# Side-chain choices in a nanobody against a DUF2935 protein

The target is a DUF2935 domain-containing protein from Bacillota: MLKEDYLRILSFITQEEIYSINPIYHHLLWLPDAAGHAGAISDSLDKIEKTLKEISNGFVETFDSMHIRATELYGYMRTGVMEFPALNRLNMDVEKEMTLFKGFLKELEELIKNKEVLGTLTPLFIDHMYREECYYLTKLSQVSGVTQPKCDPTKERNE

The starting binder is a 123-residue nanobody: QVQLVESGGGLAKPGGSLRLSCVATGTVIHMLGAGWYRQAPGKDRELVAEIRLSGRANYADSVKGRFTISRDDAKNAVYLQMSDLKSEDTAVYYCNIRAIVRRGGTLRFGDYWGQGTRVTVSS

Predicted starting complex, target first:
Amino acid sequence: MLKEDYLRILSFITQEEIYSINPIYHHLLWLPDAAGHAGAISDSLDKIEKTLKEISNGFVETFDSMHIRATELYGYMRTGVMEFPALNRLNMDVEKEMTLFKGFLKELEELIKNKEVLGTLTPLFIDHMYREECYYLTKLSQVSGVTQPKCDPTKERNE
Amino acid sequence: QVQLVESGGGLAKPGGSLRLSCVATGTVIHMLGAGWYRQAPGKDRELVAEIRLSGRANYADSVKGRFTISRDDAKNAVYLQMSDLKSEDTAVYYCNIRAIVRRGGTLRFGDYWGQGTRVTVSS
């Protein structure tokens, strides 16, 4: 009992185990942020950009749905269950959808740079979003079985 | 559904030429960025060439001056003209197309990969 508690405390003190938290906390933090980014894209596109607004709103719906899933799993986790297949599925679904969203951000950045989209979006704003989503996937890969992303959220912005 | 149909691979001699083609079929509304990647045995997949919606192209250093990427938006196609082939160009070549597609009555962003076409350059 006491020895087990002591070992648990030691594991939290180490740098690597400070970062070894349940993936659900990353989902609860970052999925609302991702939905917010997709919503801001839709709101910043001119009304005539119906196609891009429709795509952006689709991401909002998917990220909001995943956030609900994370909230429900968090409630279940509070009953003492630490691992479950539904969390693994959420991790994989987030990795897939977020990778797709990052690809969309890159294509959107290209359109903005070429002045091929109407609205108030800037390349800087899109790059900010991309870096945050890259950071989310990086953190998720450190605490789950998803693949580490092929991006570096700390890399200097590419003009 | 969207499928990428790759063609044009095969056997070539050093100094020879091949032209790879990739055509997106199905419910593609508009191609965005596209590219060609390759993977040699025992190595990681690497970017060979990419072409933006604007038509601007980027190339890996190892293929600059020898390969040319192009696109035909009317056909939803991407091409890689390979010239002055070398043994180190031997790999499976994969087409990648990002596109706006219609799925279930709504417009979506999609990122599609071909199954790969083998290119062998033998002395």

The site is largely helical, with glutamates beside a nonpolar patch. The binder's CDR3 loop covers target T51, E54, I55, F59, L100, G103, F104 and E107, while CDR1 also meets E107 and CDR2 reaches E110. Numbering is sequential along each chain, with no antibody scheme.

All structures and binding effects here come from computation rather than measurement. Each round modifies the reference, the best design so far.

## I100L and T106I

In CDR3, I100 rests on target T51 and I55, and T106 grazes target E54. Would the I100L, T106I variant outcompete the reference?

No, it is predicted to lose. The binder sits differently, with L100 only brushing target E54, I55 and G58, and I106 brushing E61. Isoleucine's shape may fit position 100 better.

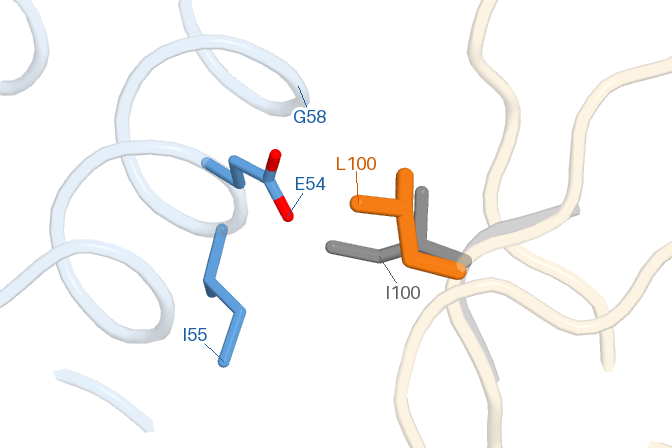
I100L near target E54, I55 and G58, with the old binder laid onto the new pose, the old side chain gray, the new orange and target residues blue. The close-ups each come from a single predicted structure, whose polar contacts are dashed; the text follows the consensus of the predictions, so the two can differ.

## T106H and F109S

Binder T106 skims target E54, while F109, also in CDR3, lies against F59, L100, G103, F104 and E107. What should T106H with F109S do to binding?

Weaken it greatly, by prediction. No reliable binding geometry emerges, probably because serine cannot cover the patch under the ring.

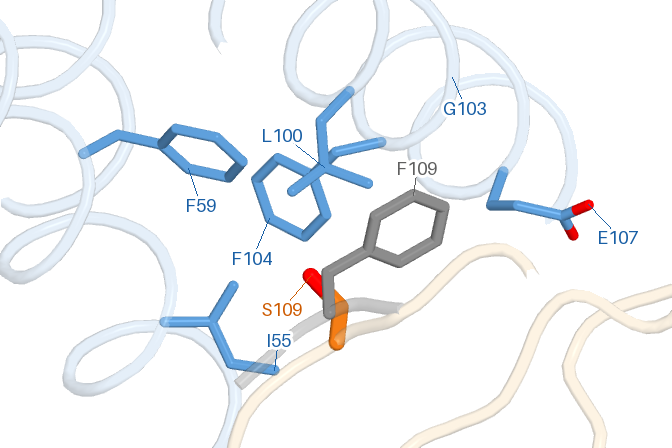
F109S on the earlier pose, with target F59, L100, G103, F104 and E107.

## L107H

In CDR3, L107 contacts target T51 and E54, its backbone hydrogen-bonding to E54. Is it fair to claim that L107H makes a better binder?

Yes, it is predicted to bind better and becomes the reference. H107 keeps the backbone bond, adds another hydrogen bond to E54 and rests on T51 and I55, while binder T106 settles against E54. A polar ring seems to suit this partly acidic surface.

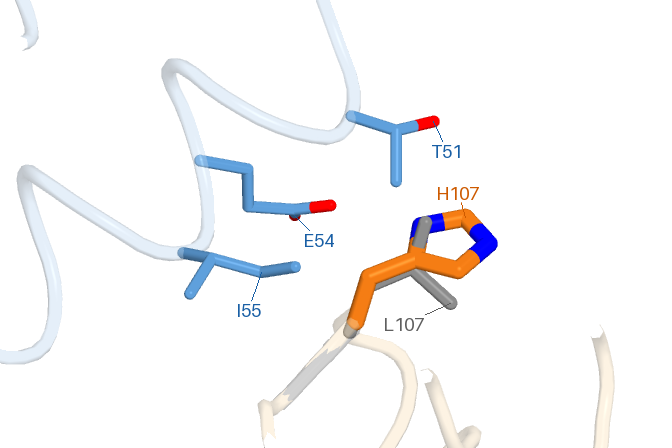
L107H with target T51, E54 and I55.

## R98L and I100T

In CDR3, R98 forms a salt bridge with target E107, and I100 covers T51 and I55. What word describes the predicted effect of R98L with I100T?

Decline, and a large one. The binder cannot be placed with confidence. Losing the charge pair, the nonpolar packing or both could explain it.

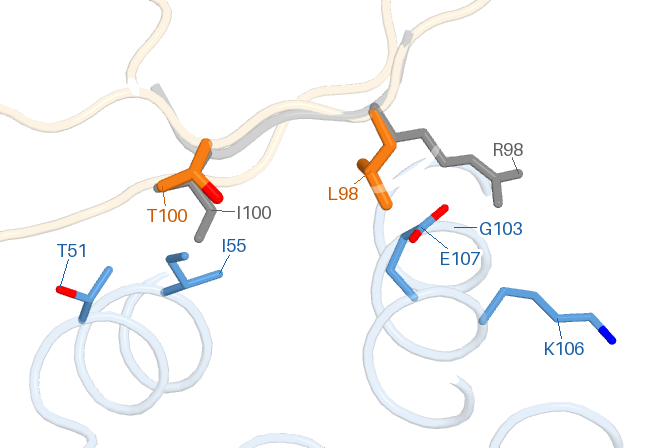
R98L and I100T on the earlier pose, with target T51, I55 and E107.

## G33N and G110F

The backbone of G33 in CDR1 hydrogen-bonds to target E107, and G110 in CDR3 grazes target L100. Would G33N with G110F beat the reference?

No, it is expected to lose badly, with no dependable pose. Replacing glycines may crowd or reshape the loops, but neither substitution can be singled out.

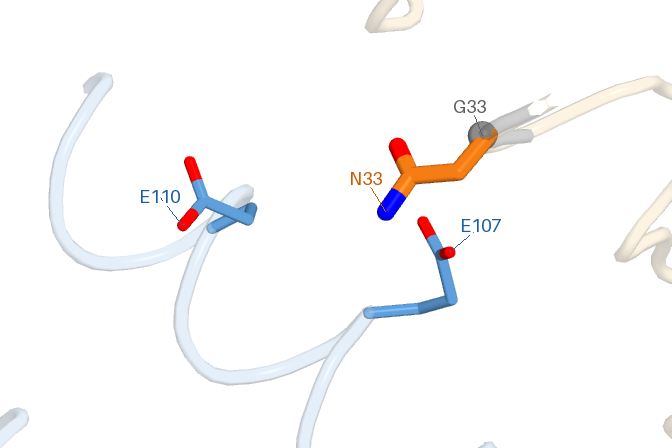
G33N on the earlier pose, with target E107 and E110.

## F109D

Binder F109 now covers target L100, G103, F104 and E107. What would you expect F109D to do?

Predicted binding weakens sharply, and no credible pose remains. This lone substitution isolates position 109: aspartate likely sacrifices nonpolar packing and brings negative charge near target E107.

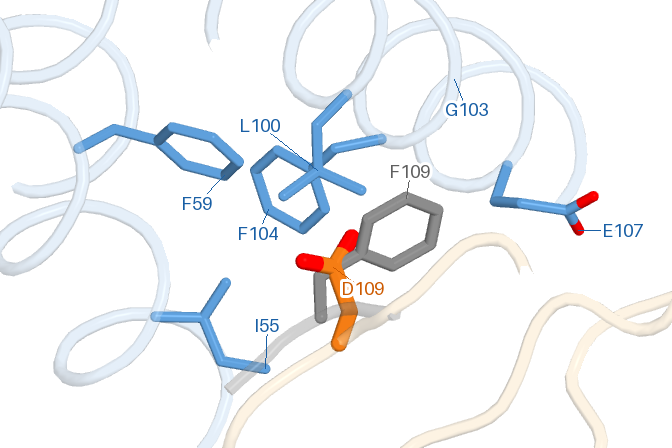
F109D on the earlier pose, with target L100, G103, F104 and E107.

## G33L

Binder G33 holds target E107 through its backbone. Would you agree that G33L improves binding?

No, the prediction is about equal, so the reference stays. L33 packs against E107 in place of the hydrogen bond, and binder R52 gains a salt bridge to E107. Gains and losses may cancel.

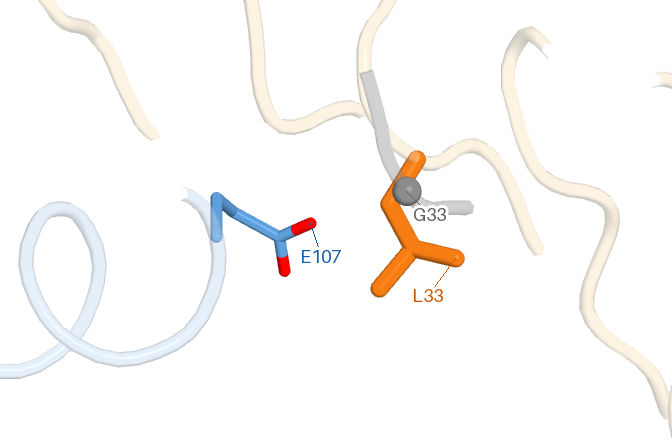
G33L with target E107.

## T106S, H107L and F109Y

Binder T106 leans on target E54, H107 hydrogen-bonds to it, and F109 covers the patch around F104. What is predicted for T106S, H107L and F109Y?

Decline. S106 scarcely reaches E54, L107 lacks the extra hydrogen bond, and binder R98 loses its packing on target E107, though Y109 still covers the patch. Undoing L107H probably contributes.

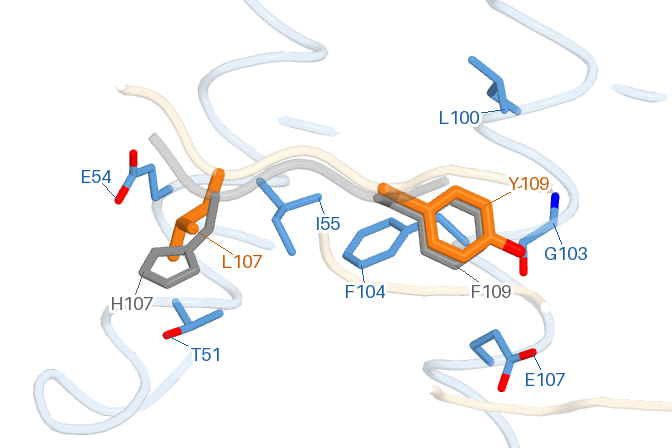
F109Y and H107L with target T51, E54, L100 and F104.

## R98H

Binder R98 lies against target E107 and pairs with its charge. Would R98H outcompete the reference?

Plausibly not; they are computed to be evenly matched, and arginine stays. H98 hydrogen-bonds to E107 and touches G103. New salt bridges from binder E50 to target K106 and binder R52 to target E159 may offset the lost one.

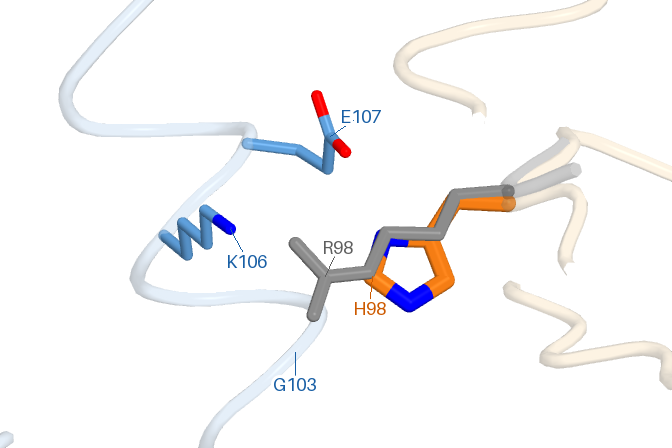
R98H with target G103, K106 and E107.

## G33V, I100V and F109R

Binder G33 bonds to target E107, I100 meets T51 and I55, and F109 covers the F104 patch. How should G33V, I100V and F109R affect binding?

They are predicted to weaken it greatly, leaving no trustworthy pose. Putting a charge on the nonpolar patch is a likely cause, though the valines may contribute.

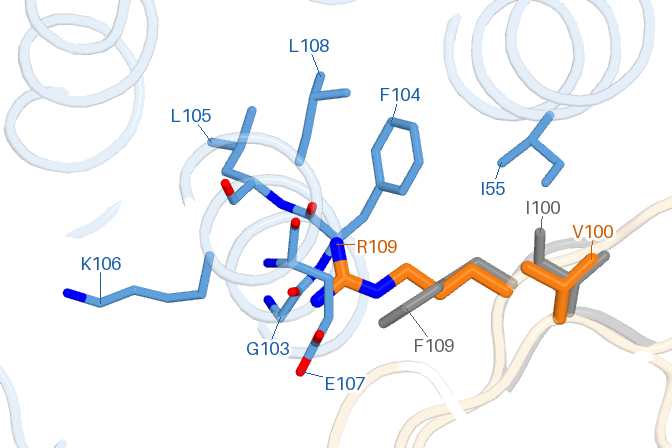
F109R and I100V on the earlier pose, with target I55, G103, F104 and E107.

## S54Q, T106F and R108D

S54 in CDR2 grazes target E116; in CDR3, T106 rests on E54 and R108 brushes I55. Can S54Q, T106F and R108D be called an improvement?

No, modelled binding is far worse and the placement uncertain. Swapping a positive charge for a negative one may be costly at this acidic site.

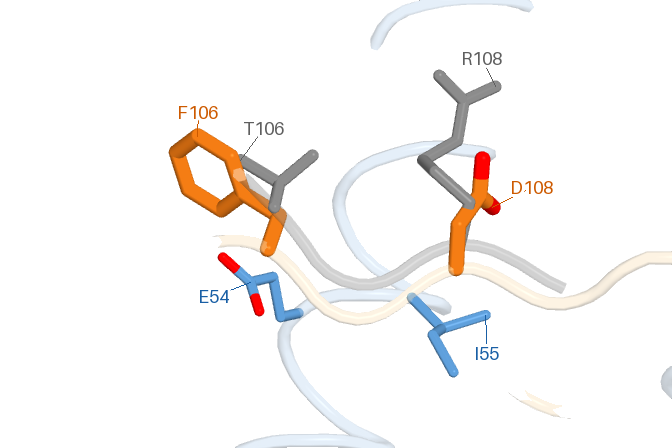
T106F and R108D on the earlier pose, with target E54 and I55.

## L32R, T106Y and H107K

L32 in CDR1 lies against target E107, while binder T106 and H107 engage E54. Which word sums up the prediction for L32R, T106Y and H107K?

Decline, a steep one, with no convincing pose to explain it. Adding positive charge near glutamates is apparently not enough.

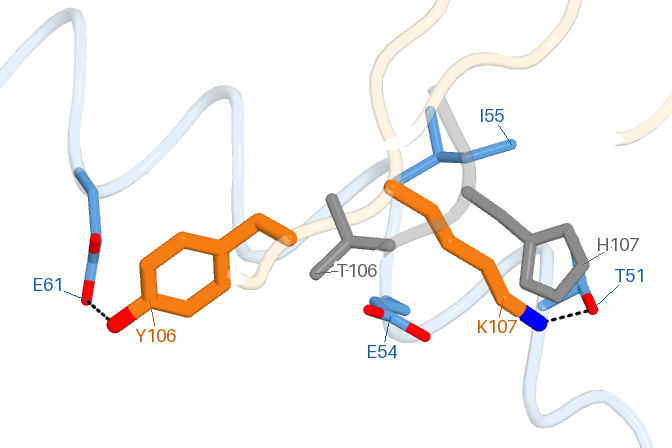
H107K and T106Y with target T51, E54, I55 and E61.

## L32A, L53P and F109Y

Binder L32 contacts target E107, L53 in CDR2 skims L111 and E116, and F109 covers the F104 patch. Would L32A, L53P and F109Y beat the reference?

No, a heavy loss is predicted. A32 and Y109 keep those contacts and P53 grazes E107, where binder R52 gains a salt bridge and R98 loses packing. These modest shifts hardly explain the loss; proline may strain CDR2.

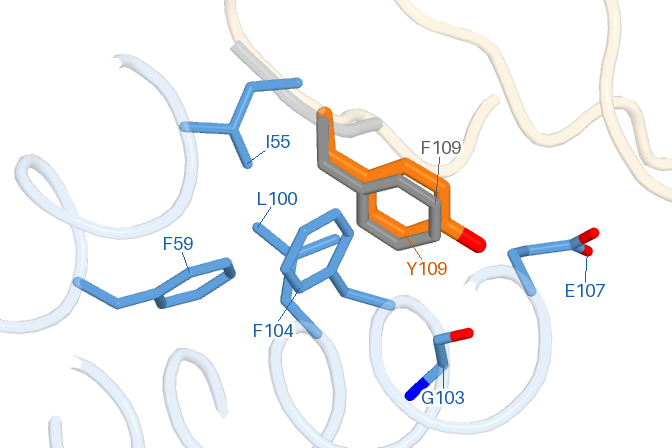
F109Y with target L100, G103, F104 and E107.

## L53A and T106R

Binder L53 lightly touches target L111 and E116, and T106 sits against E54. What, if anything, should L53A with T106R do to binding?

Strengthen it, by prediction, and both are carried forward. R106 forms a salt bridge with target E61, A53 has no lasting contact, and binder F109 packs against F59 again. Arginine's reach to another glutamate plausibly helps, though it is not tested alone.

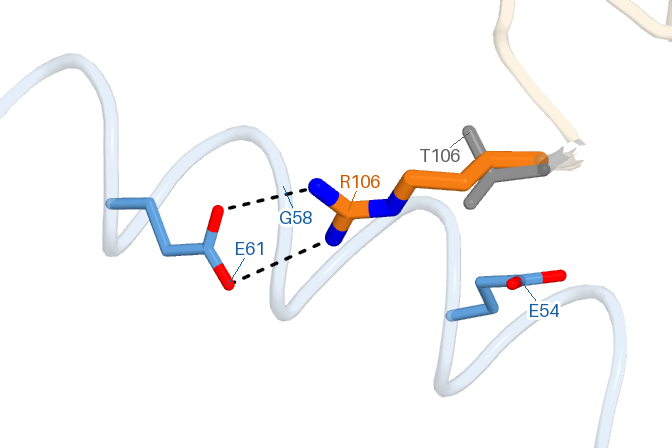
T106R with target E54, G58 and E61.

## H30R, R52S and R103G

H30 in CDR1 and R103 in CDR3 have no stable target contact, while R52 in CDR2 salt-bridges to E110. Would you agree that H30R, R52S and R103G make a better binder?

Yes, predicted binding improves, making this the reference. R30 pairs with target E116, S52 hydrogen-bonds to E110, and G103 stays out of steady contact. Binder R56 takes over the E110 salt bridge and S54 bonds to target N114, although F109 leaves F59. The smaller serine may make room for this wider polar network.

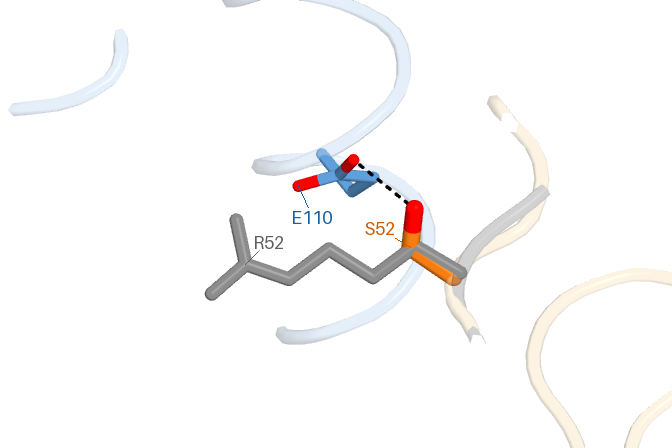
R52S with target E110.

## L32F and R108K

Binder L32 rests on target E107, and R108 grazes I55. What verdict fits the prediction for L32F with R108K?

Decline. F32 additionally reaches target L111 and K108 still grazes I55, but binder S52 and R106 lose packing against E110 and E54, respectively. The larger ring may nudge other contacts apart.

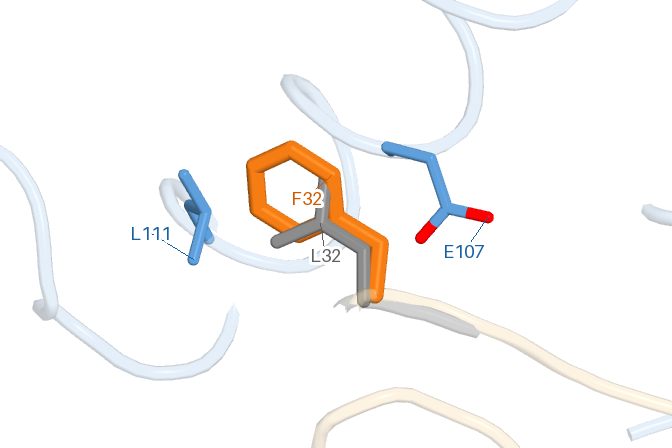
L32F with target E107 and L111.

## R56K, I100Y and G110A

R56 in CDR2 pairs with target E110, I100 covers T51 and I55, and G110 brushes target L100. Would R56K, I100Y and G110A outcompete the reference?

No, the variant is predicted to fall far behind. K56 has no steady contact, Y100 meets target L52, I55 and L111, and A110 still brushes L100. The lost salt bridge and tyrosine's bulk are both plausible causes.

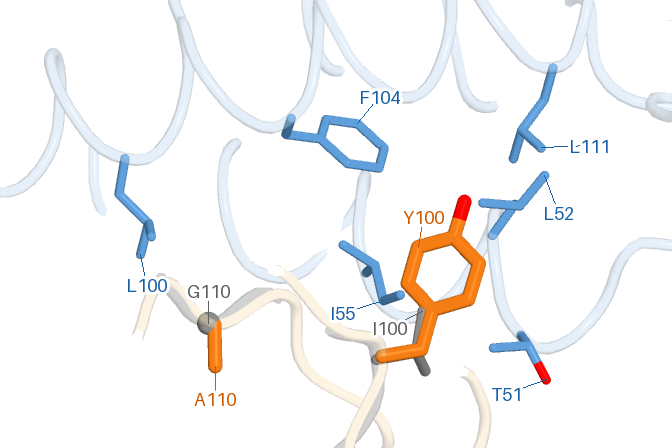
I100Y and G110A with target L52, I55, L100 and L111.

## R30T, G33N and S54G

Binder R30 pairs with target E116, G33 bonds to E107, and S54 bonds to E110 and N114. What would you expect from R30T, G33N and S54G?

Weaker binding is predicted. N33 keeps the backbone bond, but T30 and G54 disengage and binder S52 loses E110. F109 regains target F59, apparently too little to offset the thinner polar network.

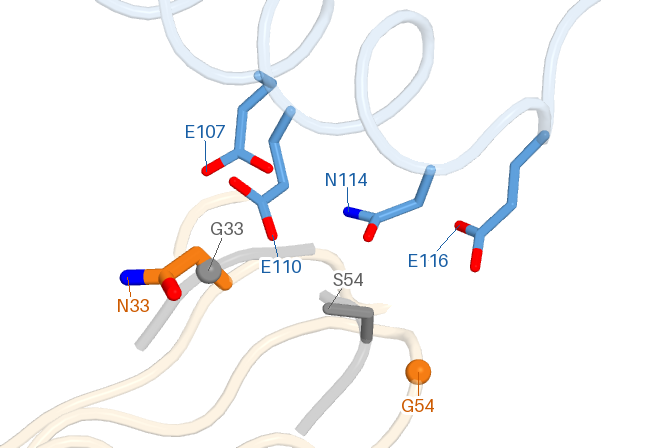
S54G and G33N with target E107, E110, N114 and E116.

## What does this target want from a binder?

The best design carries H30R, R52S, L53A, R103G, T106R and L107H. Its modelled interface is confident, and it is predicted to bind far better than the start: QVQLVESGGGLAKPGGSLRLSCVATGTVIRMLGAGWYRQAPGKDRELVAEISASGRANYADSVKGRFTISRDDAKNAVYLQMSDLKSEDTAVYYCNIRAIVRGGGRHRFGDYWGQGTRVTVSS

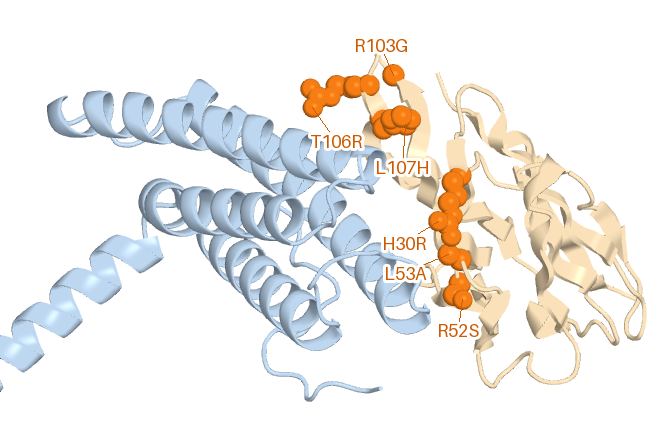
The final complex, with the target pale blue, the binder pale orange and side chains that differ from the start as orange spheres.

The predictions favor a nonpolar center in CDR3, with phenylalanine at 109 over target L100, G103 and F104, and isoleucine at 100 against T51 and I55. Beside it, histidine at 107 combines packing with hydrogen bonds to target E54. Binder L32, the G33 backbone and R98 hold target E107, though leucine at 33 or histidine at 98 does about as well.

Around this center, they favor arginines at binder 30, 56 and 106, reaching target E116, E110 and E61, and small hydrogen-bonding serines at 52 and 54 for E110 and N114. These contacts arise from grouped substitutions, so their individual worth is uncertain.

They most clearly disfavor aspartate at binder 109. Combinations that remove that ring, replace I100, put proline in CDR2 or dismantle the polar network also fare poorly, and added positive charge seems useful only where it reaches a partner without disturbing the packing.